The target is a bacterial DUF5615 domain-containing protein.

Target sequence: MQIRLLLDEDVHATLAQALCKRGFDAVHIQEIHRKGYSDREQLEFAVTQGRCLLSFNVRDFVILHNEFVARTQEHCGVLVSPQLPIGETLRRVLVVLNTRTAEQLQNQLQFL

Starting binder: MSRKRRKRLKRLLKEIRRAIAEFKRIYKANRNEVSSETANRFLVIGFSSMDKADLDFDRGEELVFGEAKNAYEAVMFLLEFVEEQLLAA

Co-folded model of the target and the binder:
């Protein structure tokens, strides 16, 4: 299945629109009024929505991913990168969306 | 340093050395190339060990995203840094 994205609060707010213009399903946390929730709450929410989470907070999501693994708790994937300009972020995300499936990202943390 | 922490660091060192050996074996077996999937697996191992050992995570990010020029360097710079830190502990 095609990957569906949830963009974390720290990701460029307009990136979701850029992805949607290219035919991908992406939603930013601000669009659904979830700003201010913890990283754990956002990842759990992403799971309820069947969405892979993209975040610029490498440390927190590596830690959280490992907690999920230790508890045998599933997620729909996490993409992490340090902060990048929106154009570079878009390019790297498009590589993932064009080369991977939702099934391949299940329970995986991938560095962009 | 507590006995619990010392035992954890010894376990982590064994894991990192095993990871380095396995990564090098995969790299050589694949004509000195590594897929992004393989690199991601070993990067997760490296960063996870840094967290468990309470190492300087920012330094790991600098090695992987700033200094490394390719996937092989990203994994090797990270794993060797972790090994060095665990040996020094």
């Amino acid at each position: 299945m095609q990957i569906r994205l949830l963009l974390d609060e720290d990701v460029h707010a307009t990136l979701a629109q850029a992805l949607c213009k290219r035919g991908f399903d992406a939603v930013h946390i601000q669009e659904i009024h979830r700003k201010g929730y913890s990283d754990r709450e956002q990842l759990e929410f992403a799971v309820t929505q069947g969405r892979c989470l993209l975040s610029f907070n490498v440390r927190d999501f590596v830690i959280l991913h490992n907690e999920f693994v230790a508890r045998t708790q599933e997620h729909c994937g996490v993409l992490v990168s340090p902060q990048l300009p929106i154009g570079e972020t878009l390019r790297r995300v498009l590589v993932v969306l064009n080369t991977r499936t939702a099934e391949q990202l299940q329970n995986q943390l991938q560095f962009l | 340093m507590s006995r619990k922490r010392r035992k954890r660091l010894k376990r982590l060192l064994k894991e990192i050395r095993r990871a380095i050996a396995e990564f090098k074996r995969i790299y050589k077996a694949n004509r000195n190339e590594v897929s992004s999937e393989t690199a991601n697996r070993f990067l997760v191992i490296g960063f996870s060990s840094m967290d468990k050992a309470d190492l300087d995570f920012d330094r790991g990010e600098e090695l992987v995203f700033g200094e490394a020029k390719n996937a092989y360097e990203a994994v090797m710079f990270l794993l060797e840094f972790v090994e060095e830190q665990l040996l020094a502990a």

Every structure and binding outcome here comes from prediction; none has been measured.

## Step 1: F65Y

The binder's F65, on helix 3, rests against the target's V58, S81, P82 and F111. Could F65Y cost the binder some of its grip?

Yes, the predicted grip loosens sharply, and the binder cannot be placed with confidence. Tyrosine adds only a hydroxyl, which may be hard to accommodate in this largely nonpolar patch as the binder now sits.

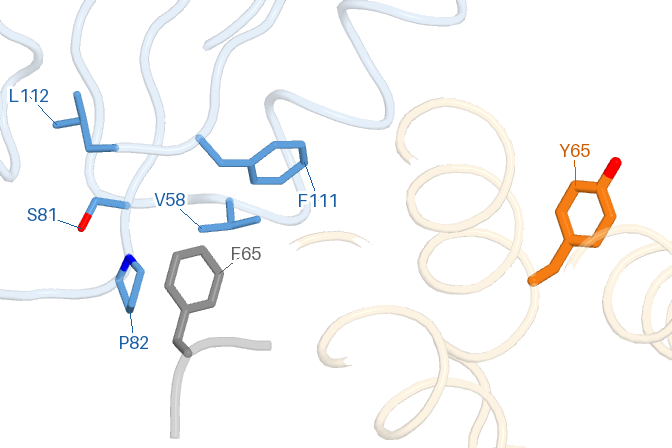
F65Y laid onto the earlier pose, with the old side chain gray, the new one orange, and target residues V58, S81, P82, F111 and L112 blue. These views use one predicted model apiece and draw its polar contacts as dashes; the discussion ignores those that don't recur across predictions.

## Step 2: E37L and E61D

The binder's E37, on helix 2, forms a salt bridge with target R100, while its E61, on helix 3, grazes target V58. How do E37L and E61D alter the way the binder recognises the target?

Predicted recognition worsens greatly, leaving no reliable pose. Leucine cannot keep the salt bridge, which may matter, but its effect cannot be separated from that of the shorter acid at 61.

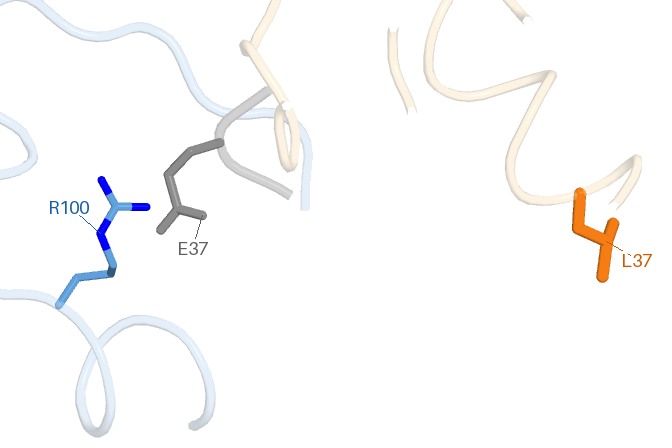
E37L laid onto the earlier pose, beside target R100.

## Step 3: S48H and D51T

On binder helix 2, S48 hydrogen-bonds to target N66 and D51 lies against target I63. True or false: S48H with D51T would cost the binder some of its binding.

False; predicted binding rises greatly, and both changes carry forward. H48 keeps the hydrogen bond and also packs against N66, while T51 still meets I63. Threonine probably suits that hydrophobic neighbour better than a charged aspartate does, though either change could be responsible.

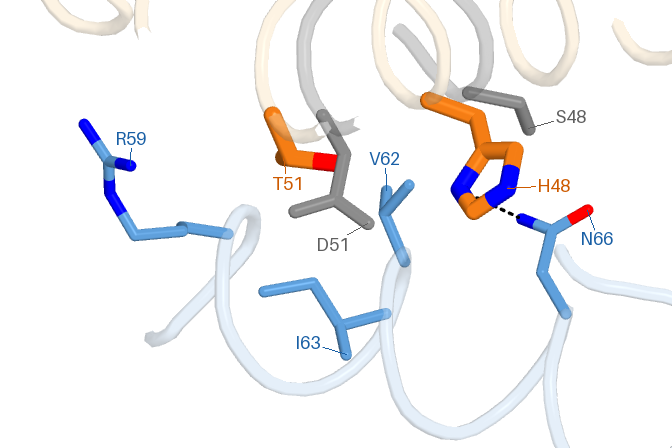
S48H and D51T with target R59, V62, I63 and N66.

## Step 4: H48S and F65Y

Binder H48 hydrogen-bonds to and leans on target N66, and binder F65 now touches target P82 and F111. Does the variant with H48S and F65Y bind more tightly than the best design so far?

No, it is predicted to bind far less tightly, with no dependable placement. Step 1 casts suspicion on the tyrosine, although losing the histidine's packing could contribute.

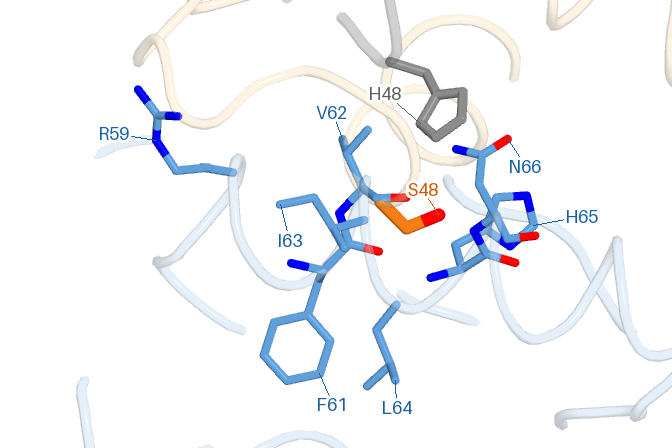
H48S laid onto the earlier pose, near target residues including V62, I63, H65 and N66.

## Step 5: T51V and F65Y

The binder's T51 sits against target I63, and its F65 against target P82 and F111. Could T51V with F65Y weaken the binder's hold?

Yes, the modelled hold is much weaker, and no convincing complex forms. Valine is close to threonine in shape and should suit an isoleucine neighbour, so the tyrosine again seems the likelier cause in this setting.

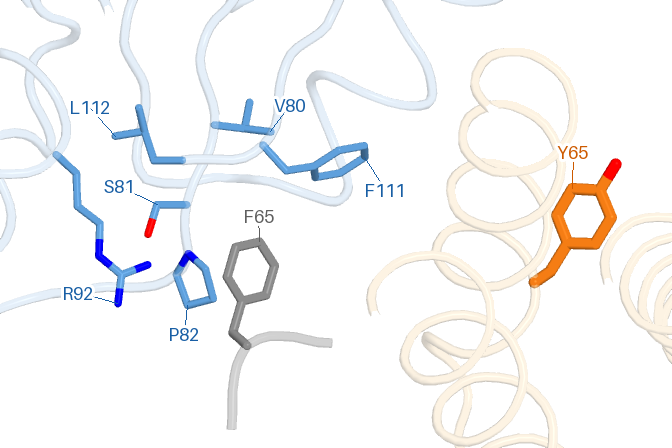
F65Y laid onto the earlier pose, with target V80, S81, P82, R92, F111 and L112.

## Step 6: E61M

In the best design so far, binder E61 lies against target V58 and P82. How does E61M affect recognition of the target?

Predicted recognition improves, and M61 is kept. It touches the same valine and proline. A flexible, uncharged side chain probably covers these nonpolar residues without the cost of stripping water from a carboxylate.

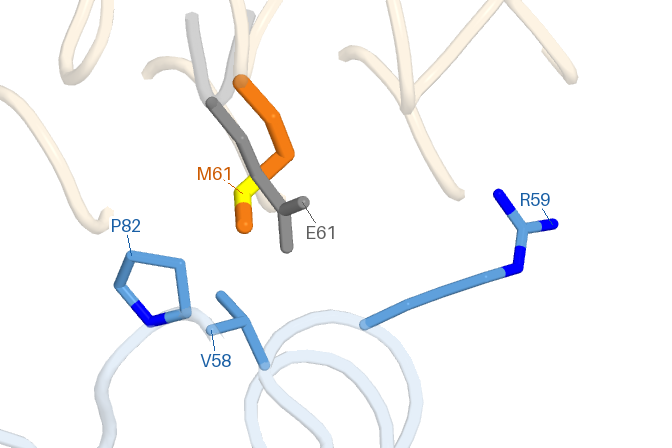
E61M with target V58, R59 and P82.

## Step 7: V44M and F65Q

V44, on binder helix 2, nestles against target strand residues L109 and F111, while binder F65 meets target P82 and F111. True or false: V44M with F65Q would cost some binding.

True, much of the predicted binding is lost, and the binder's position becomes uncertain. Methionine may crowd the strand, and glutamine gives up the ring beside P82; either could explain the result.

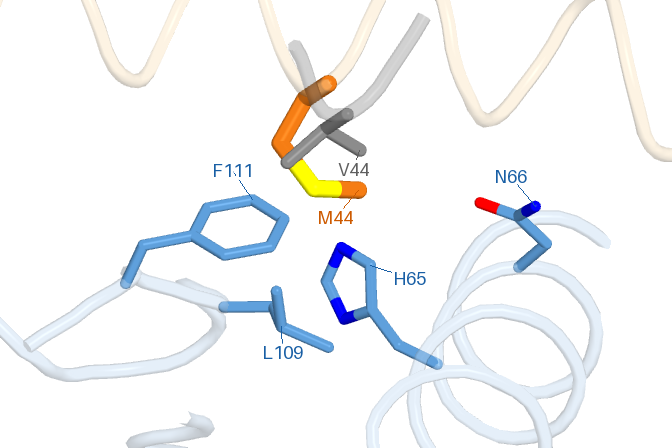
V44M with target H65, N66, L109 and F111.

## Step 8: E37W and F65Y

Binder E37 lies along target R100 and pairs with its charge, and binder F65 contacts target P82 and F111. Does the variant with E37W and F65Y bind more tightly than the best design so far?

Yes, it is predicted to bind more tightly, and both changes are adopted. W37 spreads across target R100, Q104, L105, Q108 and Q110. Y65 stays on P82 and trades its F111 contact for a hydrogen bond to the backbone of target L112. Binder N40 also gains a hydrogen bond to Q110.

The broad tryptophan ring may make up for the lost salt bridge. Tyrosine, present in several earlier setbacks, now has a partner for its hydroxyl. Perhaps M61 or W37 allows that fit, but this step cannot say which.

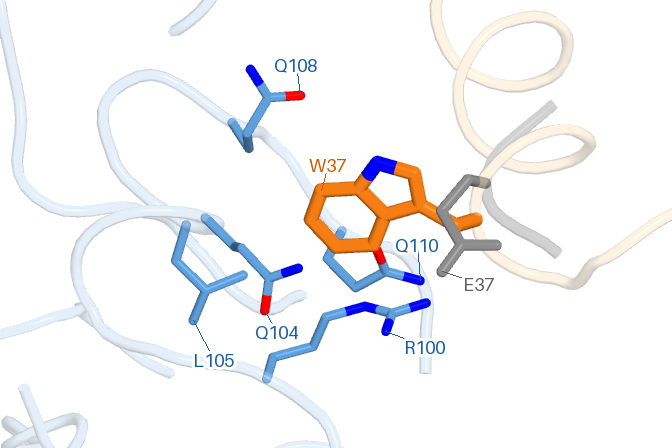
E37W with target R100, Q104, L105, Q108 and Q110.

## Step 9: F47Y

F47, on binder helix 2, presses against target V62 and F111. How does F47Y alter the way the binder recognises the target?

Recognition is predicted to worsen, so F47 stays. Tyrosine touches the same residues, and the contacts alone do not explain the drop. Its hydroxyl may lack a partner in these hydrophobic surroundings.

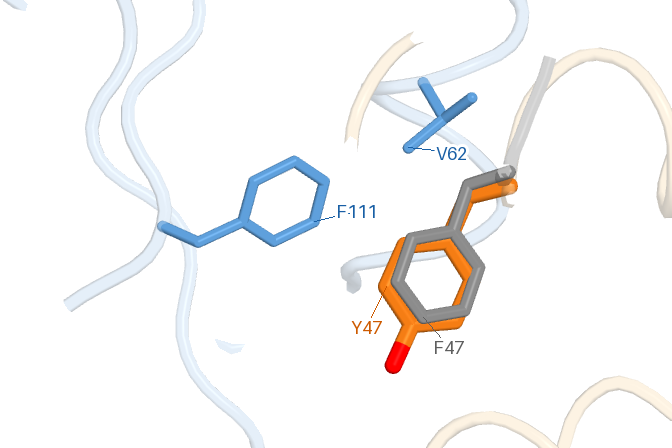
F47Y with target V62 and F111.

## Step 10: V44M and Y65L

Binder V44 touches target L109 and F111, while binder Y65 rests on target P82 and bonds to the L112 backbone. Could V44M with Y65L loosen the binder's grip?

Yes, the computed grip is far looser, and the pose shifts. M44 retains only L109, and L65 meets target V58, P82 and F111. Binder H48 loses target N66, which bonds to binder T51 instead, and binder W37 leaves target Q108.

The binder's F57 reaches target I63 and its D58 forms a salt bridge with target R59, but these additions do not compensate. As in step 7, methionine may be too long for position 44, though both steps also change 65.

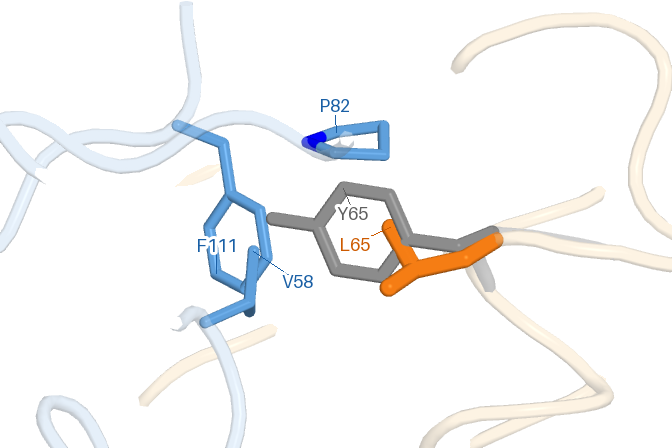
Y65L with target V58, P82 and F111, the old binder laid onto the new pose.

## Step 11: T51V

Binder T51 leans on target I63. True or false: T51V alone would cost the binder some of its binding.

False; predicted binding is about the same, and T51 remains. Valine keeps the I63 contact, while binder W37 slips away from target Q108. The threonine hydroxyl appears dispensable, which supports tyrosine as the difficulty in step 5.

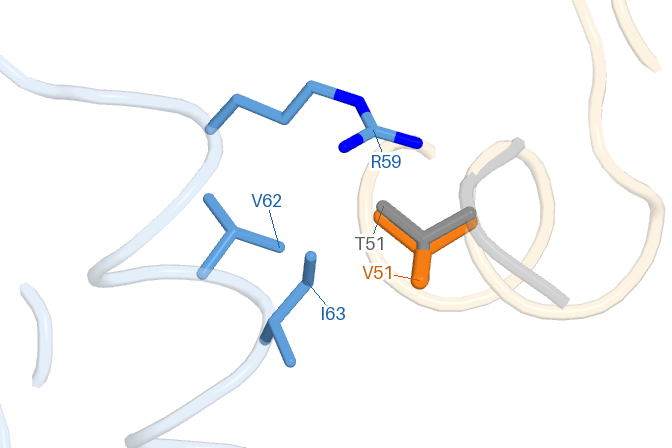
T51V with target R59, V62 and I63.

## Step 12: W37R and N40Q

Binder W37 covers target R100, Q104, L105, Q108 and Q110. A turn along helix 2, N40 hydrogen-bonds to the target backbone at L109 and F111, and both touches and bonds to Q110. Does the variant with W37R and N40Q bind more tightly than the best design so far?

No, its expected binding is far weaker, with no trustworthy pose. Arginine may be repelled by R100, and glutamine's extra carbon may push its amide out of line with the strand.

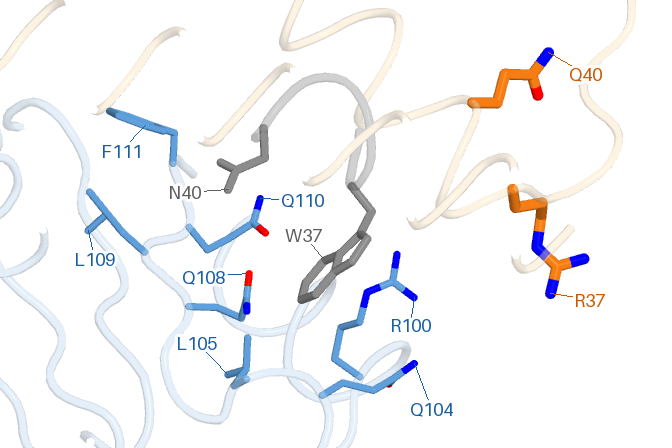
W37R and N40Q laid onto the earlier pose, with target R100, Q104, L105 and Q108 through F111.

## Step 13: N40V and D54L

Binder N40 hydrogen-bonds to target L109, Q110 and F111, whereas D54, in a binder loop, only brushes target R59. Could N40V with D54L cost the binder some of its grip?

Yes, the predicted grip loosens severely, and no clear binding position emerges. Valine's side chain cannot form hydrogen bonds. Since D54 makes so little contact, N40V is the likelier cause, though it is not tested alone.

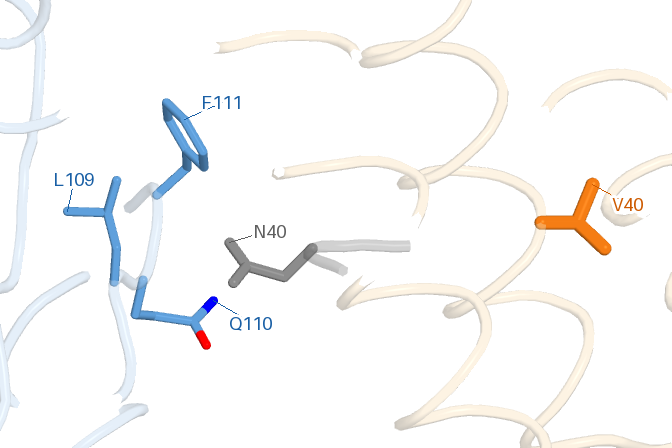
N40V laid onto the earlier pose, with target L109, Q110 and F111.

## Step 14: W37E and H48S

Binder W37 lies over the target patch around R100 and L105, and binder H48 packs against and bonds to target N66. How do W37E and H48S, both returns to starting residues, alter recognition?

Predicted recognition is essentially unchanged, and the best design so far stands. E37 restores the salt bridge to R100, S48 bonds to N66, and binder T51 picks up target V62.

Y65 therefore seems not to need W37. This variant also differs from the much poorer one in step 4 only by having M61, suggesting that methionine is what lets the tyrosine fit.

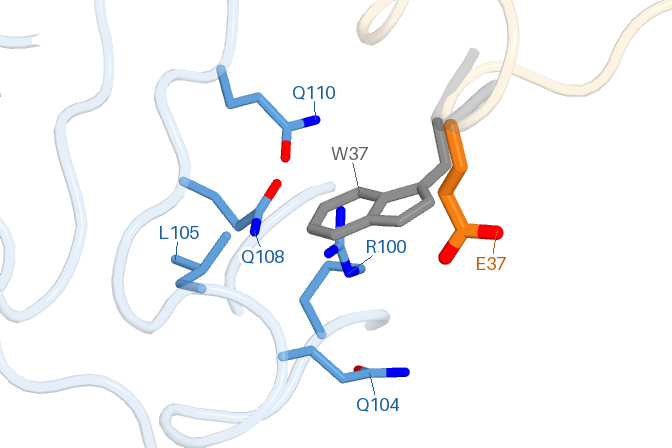
W37E with target R100, Q104, L105, Q108 and Q110.

## Step 15: W37T and F57D

The binder's W37 covers target R100 and its neighbours, while its F57, on helix 3, lies against target V58 and R59. True or false: W37T with F57D would cost some binding.

True, predicted binding falls steeply, and the complex cannot be modelled confidently. Threonine probably offers neither tryptophan's reach nor glutamate's charge pairing, and aspartate replaces a ring with a charge beside V58. How the loss divides between them is unknown.

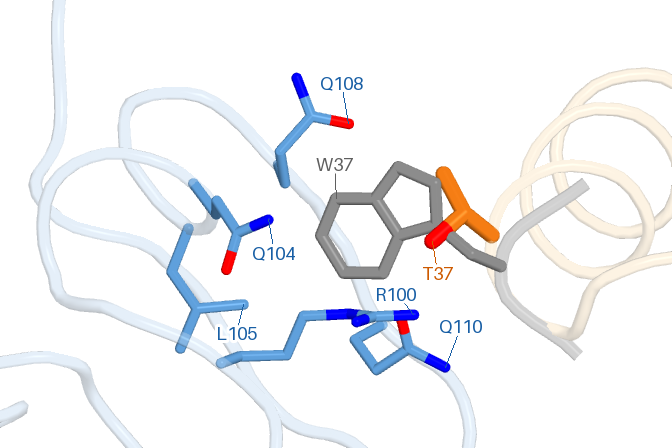
W37T laid onto the earlier pose, with target R100, Q104, L105, Q108 and Q110.

## Step 16: S36T and H48N

On binder helix 2, S36 just reaches target Q110, and H48 touches and hydrogen-bonds to target N66. Does the variant with S36T and H48N bind more tightly than the best design so far?

No, it is predicted to bind about as tightly, and neither change is kept. T36 makes no lasting target contact, and binder W37 loses target Q108. N48 reproduces the histidine's bond and packing with N66, which probably explains the tolerance.

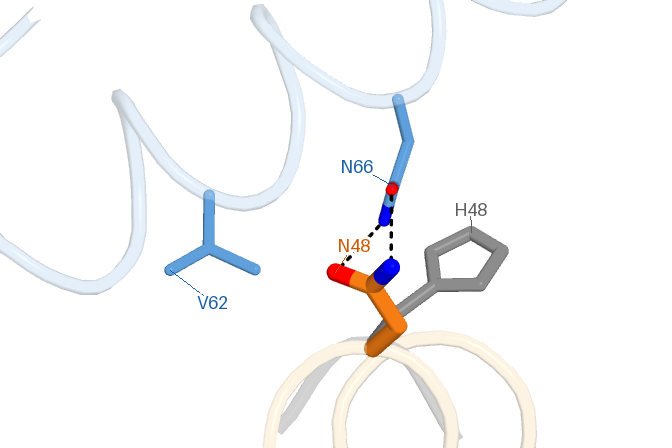
H48N with target V62 and N66.

## What the target wants

The best design overall carries E37W, S48H, D51T, E61M and F65Y. It has a confidently modelled interface and is predicted to bind far better than the start.

Its sequence: MSRKRRKRLKRLLKEIRRAIAEFKRIYKANRNEVSSWTANRFLVIGFHSMTKADLDFDRGMELVYGEAKNAYEAVMFLLEFVEEQLLAA

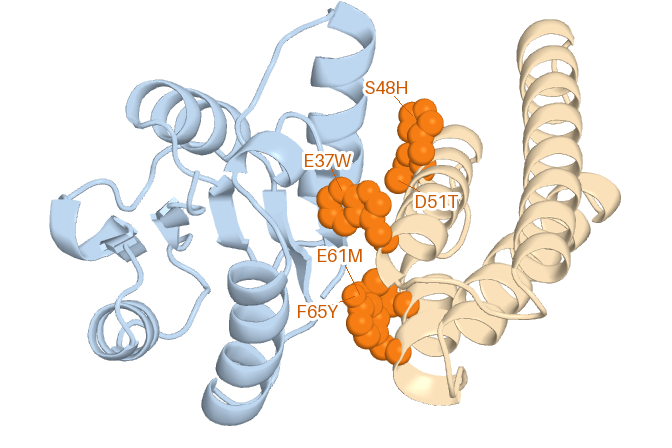
The whole complex, with the target pale blue, the binder pale orange, and side chains that differ from the start as orange spheres.

The predictions favor a binder whose helix 2 sets hydrophobic L43, V44 and F47 around target F111, with N40 hydrogen-bonding to the same strand. On helix 3, they favor F57 and nonpolar M61 over the target's V58, R59 and P82. Binder position 65 appears to prefer an aromatic ring, with tyrosine faring well only alongside M61.

Other binder positions allow more choice. Position 37 can meet target R100 with a broad tryptophan or an acidic glutamate. Position 48 accepts histidine, serine or asparagine as a hydrogen-bond partner for target N66, and position 51 suits a small, uncharged threonine or valine against target I63.

The predictions argue against a hydroxyl on the binder's F47 or an acid at 61. Less certainly, because these changes come in pairs, they also discourage replacing N40, lengthening V44, giving up the rings at 57 or 65, and placing leucine, threonine or arginine at 37.